A phenylalanine heads a greasy stretch of helix on the target, orotate phosphoribosyltransferase from Brumimicrobium. A leucine, two methionines and a valine follow it, and a pair of glycines lies nearby.

Target sequence: MKIKSEKTVVNADVKSVFNFISDTRNLEQLLPENEVKDFQGSEKDCSFKVQGGIVISLEQKELIPTQEIKMTSGSKSPFPFKLSVHLEDKDGKTEGYIAFDGEVNAFLKMMVKKPLTNLFNHMTERMTTVFADQK

Starting binder, a helical miniprotein of 93 residues: SEEARKARIREKKERLLGSMRELKKEAERNLARRRREGRDVEELEEFFRNFLALKREVLEVFAASPDVPEEVVMRFDERFIEMLVRYDKEFSN

Every structure and outcome here was computed, so effects on binding are plausible guesses and not measurements. The starting binder could not be placed reliably on the target. Swaps always refer to binder residues.

## Variant 1: E11N/L84I

E11N/L84I was predicted to be tolerated, with no real gain. It removed a charge from binder helix 1 and shifted a side-chain branch in helix 3, but the binding mode remained uncertain.

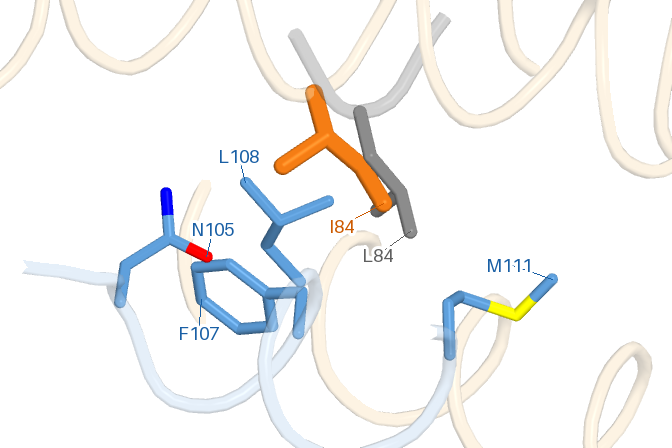
L84I beside target N105, F107, L108 and M111, with the old side chain gray, the new one orange and target residues blue. Throughout, dashed lines are the polar contacts of just the one model drawn; the text counts only contacts that most of the models share.

## Variant 2: R15L/F80L

Predicted affinity fell with R15L/F80L. Leucines replaced a charged residue in helix 1 and an aromatic one in helix 3, with no dependable contacts to explain the loss.

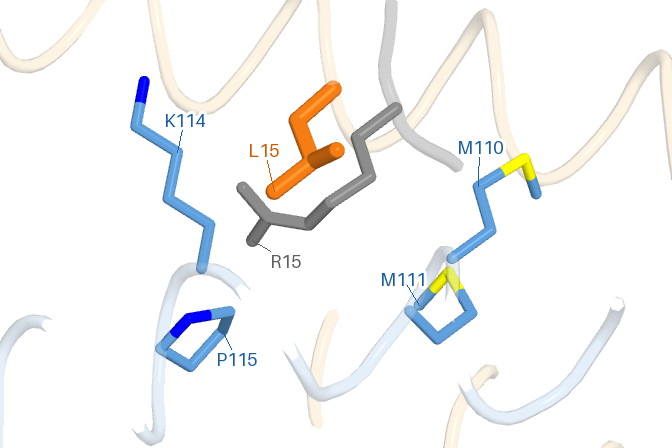
R15L with target M110, M111, K114 and P115.

## Variant 3: E11K/E26L

E11K/E26L was inferior to the start by the score. Both swaps made helix 1 less acidic, and the binder still lacked a settled position.

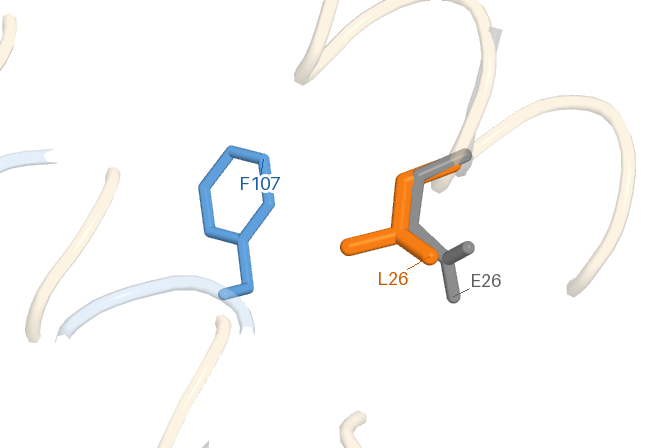
E26L and target F107, with the old binder overlaid on the new pose.

## Variant 4: E26L/E70Y/I81Y

E26L/E70Y/I81Y was expected to reduce affinity. Leucine and tyrosine can bury against nonpolar surfaces, but adding them here produced no credible interface.

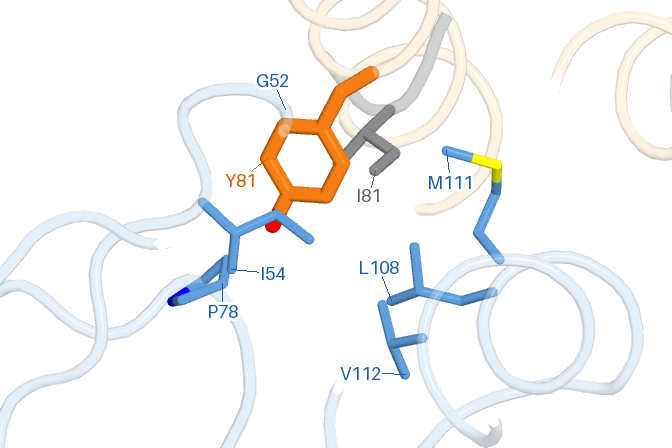
I81Y among target G52, I54, P78, L108, M111 and V112.

## Variant 5: E22D/E26T

E22D/E26T was predicted to be damaging. Aspartate and threonine favor helices less than glutamate does, a possible cost, though the docking was too uncertain to tell.

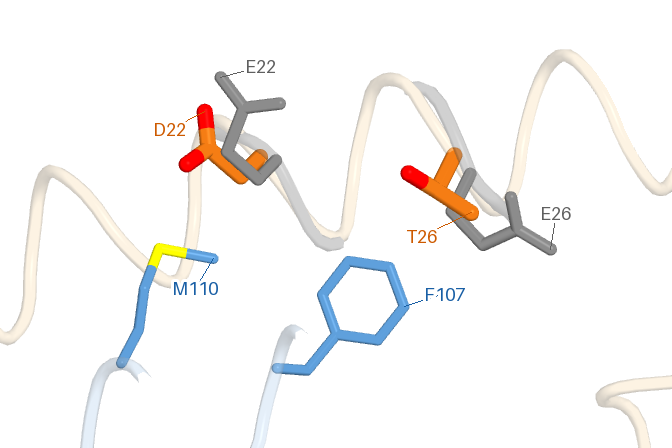
E22D/E26T near target F107 and M110.

## Variant 6: E11V/S19G/E22G

With E11V/S19G/E22G, predicted affinity dropped. A valine and two glycines may have loosened helix 1, and again no reliable complex emerged.

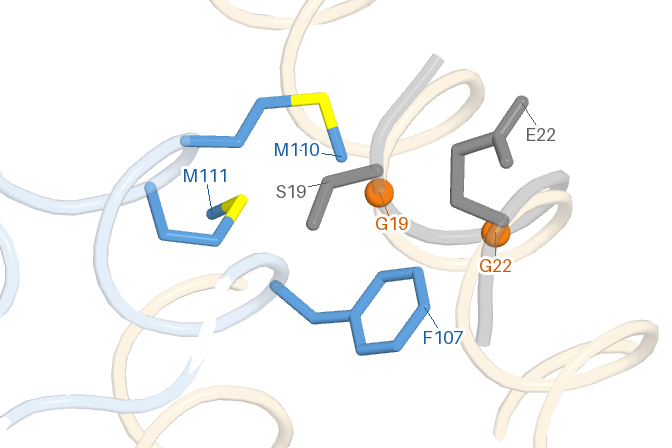
S19G/E22G opposite target F107, M110 and M111.

## Variant 7: R15M/E78T

R15M/E78T scored as inferior to the start. Each swap removed a charge, but with the placement unresolved, the cause was unclear.

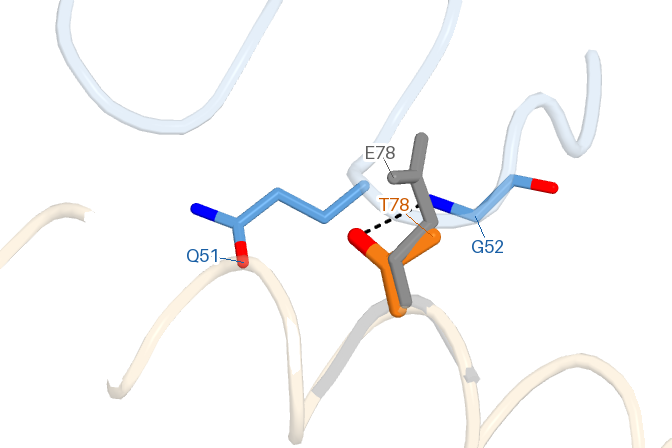
E78T near target Q51 and G52, with the old binder superimposed on the new pose.

## Variant 8: S19A/I81L

S19A/I81L left predicted affinity about level. These conservative swaps suit a helix, yet they did not fix the binder's position.

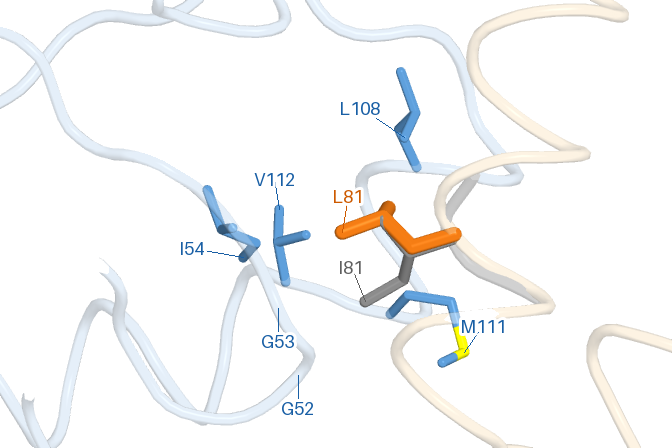
I81L with target G52, G53, I54, L108, M111 and V112.

## Variant 9: S19G/D77Y

S19G/D77Y was predicted to be roughly neutral, so the start remained the best design so far. A defined pose did appear, however. Binder Y77 lay against target G52 and M111 and hydrogen-bonded to the M111 backbone, while binder G19 only grazed target M110 and M111.

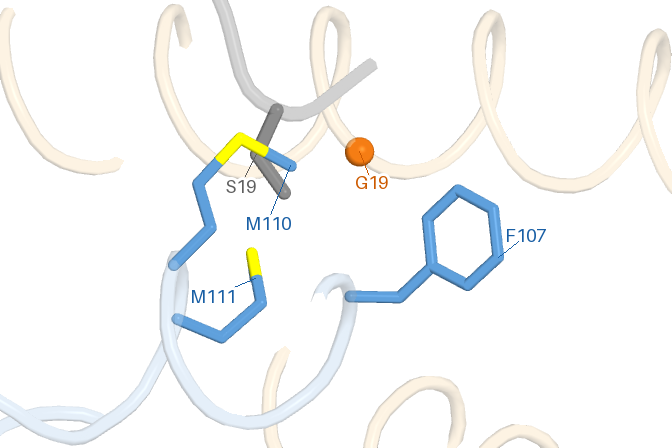
S19G facing target F107, M110 and M111.

## Variant 10: K12Y/M74L/D77Y

Predicted affinity rose sharply with K12Y/M74L/D77Y, which became the best design so far. Where the start had no trustworthy contacts, binder Y77 made those seen in variant 9, L74 rested on target Q51 and G52, and Y12 brushed target Q51 and P115.

Tyrosine plausibly suited this spot because glycine leaves room for a ring to lie close, while the hydroxyl can reach a backbone partner. Still, D77Y had brought no gain alongside S19G, so it could not take sole credit.

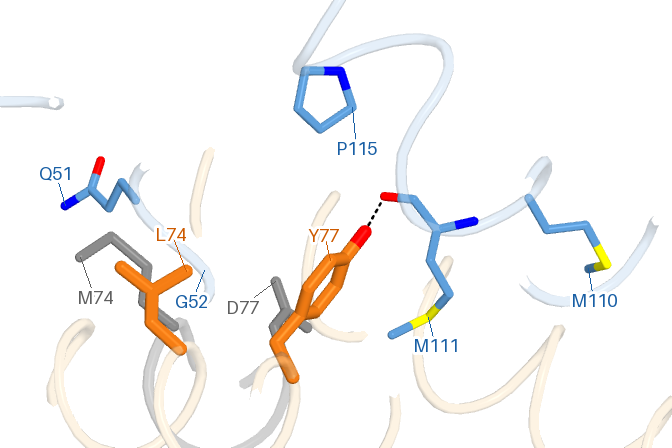
D77Y and M74L with target Q51, G52, M110, M111 and P115.

## Variant 11: S19G/E26A

S19G/E26A was expected to reduce affinity greatly. Binder S19 had hydrogen-bonded to the backbone of target F107 and packed against M110 and M111, whereas glycine lost the bond and scarcely reached the methionines. Binder A26 still touched target F107, as the glutamate had.

Elsewhere, binder R15, L23 and I81 lost target P115, F107 and L108 respectively, although binder L84 gained M111. Trimming helix 1 may have unsettled the wider fit.

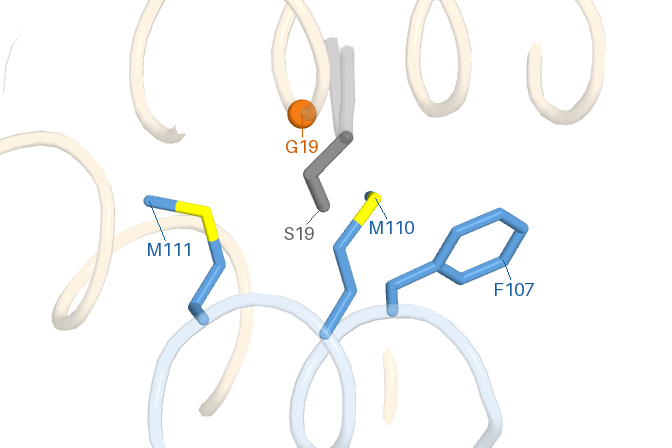
S19G alongside target F107, M110 and M111.

## Variant 12: S19G/E26A/I81F

S19G/E26A/I81F was inferior to the best design so far by the score, though less severely than variant 11. The hydrogen bond from binder position 19 was again missing, as was the contact between binder L23 and target F107.

Binder I81 had reached only target L108 and M111, while F81 also reached G53, I54, P78 and V112. As I81F alone separated the two variants, the ring probably recovered some ground by filling this hydrophobic hollow.

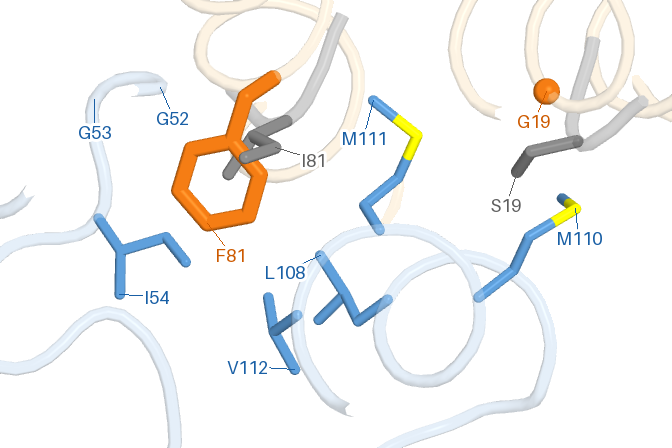
I81F and S19G with target G52, G53, I54, L108, M110, M111 and V112.

## Variant 13: F80T/I81F

F80T/I81F was expected to enhance affinity and was carried forward as the best design so far. Binder F81 again spanned the hollow, and the smaller T80 kept the contact that F80 had made with target M111. Binder R15 gained target K114, L84 gained M111, and Y87 gained F107.

Binder S19 lost its hydrogen bond and its contact with target M110, so that bond was evidently dispensable here. Variant 12 supported a benefit from F81, but the share due to T80 remained unknown.

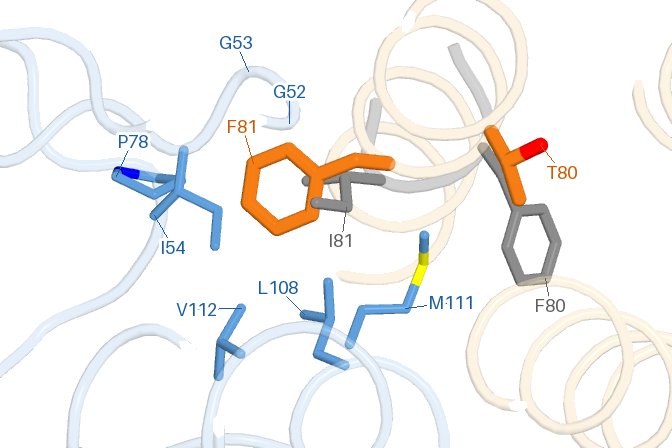
I81F and F80T with target G52, G53, I54, P78, L108, M111 and V112.

## Variant 14: E22I/V85L/D88P

E22I/V85L/D88P was predicted to be severely damaging. Binder I22 kept the contact with target M110, and L85 added target L108 to the valine's contact with P78. Binder P88, however, lost the aspartate's hydrogen bond to target N105 and its packing on L108.

Proline may also have distorted helix 3, where binder Y77 left target G52 and binder E78 lost its salt bridge to target K49. Binder S19 also parted from target M111.

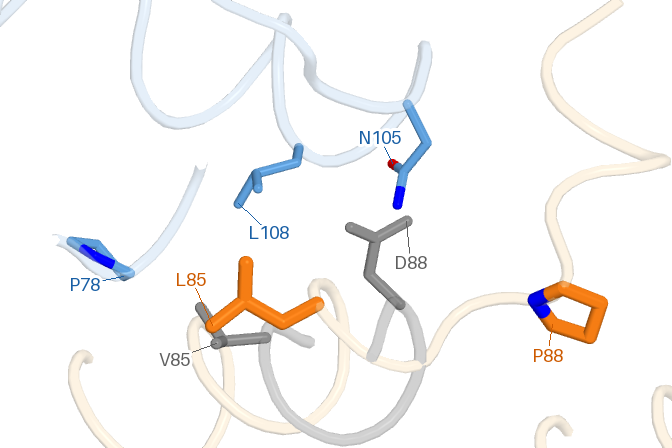
V85L/D88P beside target P78, N105 and L108.

## Variant 15: L23F/V85Y

Predicted affinity fell steeply with L23F/V85Y. Binder F23 met target F107 as the leucine had, and Y85 extended beyond target P78 to F79 and L108. Binder S19 regained its hydrogen bond, while L84 lost target M111. The contacts did not readily explain so large a fall, though the bulkier rings may have shifted the helices.

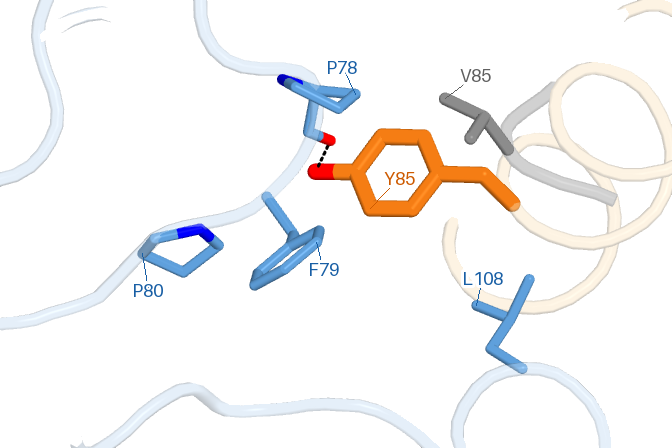
V85Y with target P78, F79, P80 and L108.

## Variant 16: Y12K/E37R

Y12K/E37R was predicted to be tolerated, without displacing the best design so far. Binder K12 packed against target Q51, which the tyrosine had only skimmed, and binder E11 gained a salt bridge to target K114. Binder position 37 had no lasting contact either way. This suggested that Y12 was not central to the gain in variant 10.

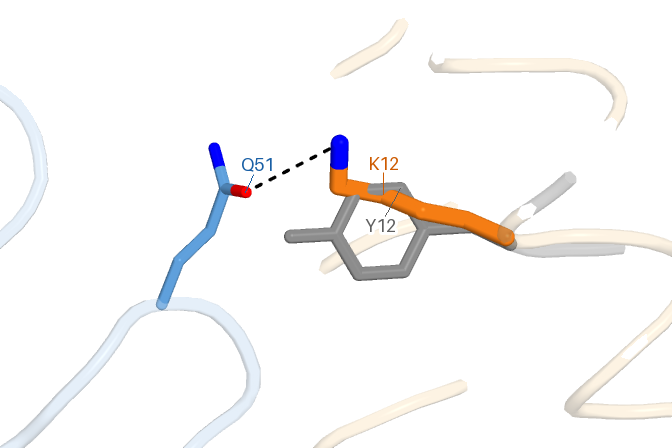
Y12K next to target Q51.

## Variant 17: S19R/E78P/L84V

S19R/E78P/L84V was far inferior by the score, and the binder could no longer be placed reliably. Previously, binder S19 had touched target M111, binder E78 had paired with K49 and lain against G53, and binder L84 had covered F107, L108 and M111. Crowding by arginine, a helix-breaking proline and valine's shorter reach could each have contributed.

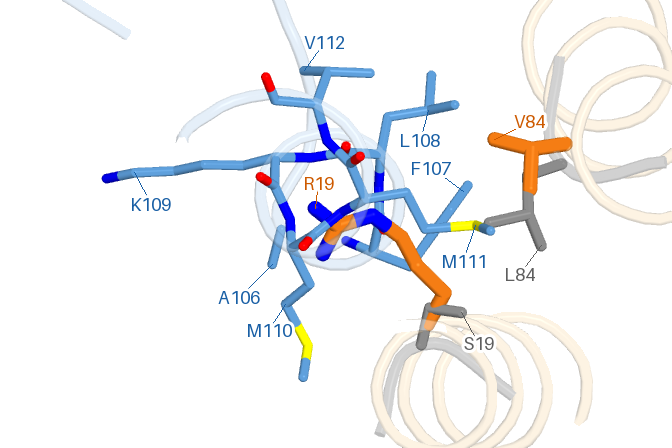
L84V and S19R with target residues A106 through V112, the variant overlaid on the earlier design's pose.

## Variant 18: E26R/D88E

E26R/D88E was expected to reduce affinity markedly. Binder R26 pressed on target F107, which the glutamate had hardly touched. Binder E88 kept the hydrogen bond to target N105 and the L108 contact, adding packing on N105 and F107. Binder E11 and Y12 also gained polar links to target K114 and Q51.

However, binder R15, F81 and Y87 lost target P115, L108 and F107 respectively. The longer side chains may have traded well-fitted packing for less useful contacts at the rim.

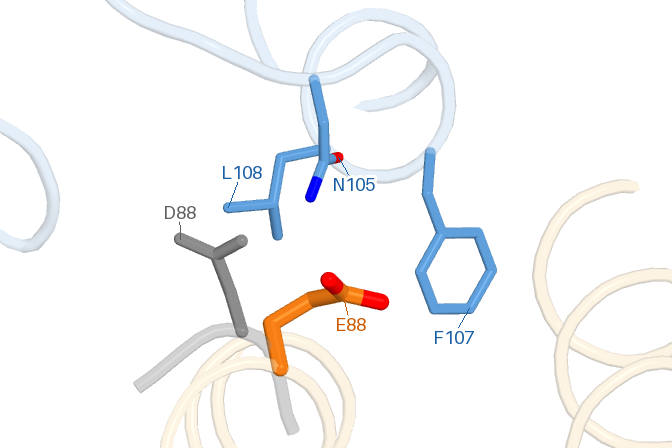
D88E beside target N105, F107 and L108.

## What the target wants

The best design overall was variant 13, carrying K12Y/M74L/D77Y/F80T/I81F. It had a confidently modelled interface and was far superior to the start by the score.

Final sequence: SEEARKARIREYKERLLGSMRELKKEAERNLARRRREGRDVEELEEFFRNFLALKREVLEVFAASPDVPEEVVLRFYERTFEMLVRYDKEFSN

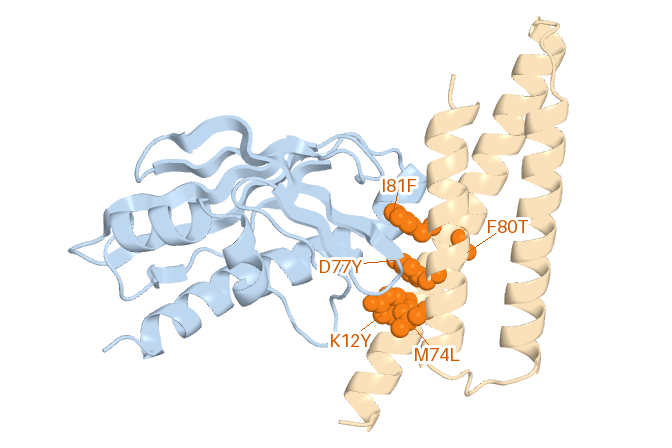
The final complex, with the target pale blue, the binder pale orange and side chains that differ from the start as orange spheres.

The predictions favored an interface carried mainly by binder helix 3. At its center were a tyrosine at 77, lying on target G52 and bonding to the M111 backbone, and a phenylalanine at 81, filling the hollow between target I54, P78, L108, M111 and V112. Binder leucines at 74 and 84 covered target Q51 and the greasy helix respectively, supported by T80, V85 and Y87. At the edges, acidic binder residues E78 and D88 paired with target K49 and N105.

Binder helix 1 supplied a second line of packing through R15, a small S19, E22 and L23, while positions 12 and 37 appeared permissive. The predictions disfavored variants with prolines in helix 3, glycine or arginine at 19 once the interface had formed, or larger side chains at 23, 26, 85 and 88, although all these swaps came in combinations. Extra contacts alone did not ensure higher predicted affinity, and added bulk appeared to help where the target had room for it.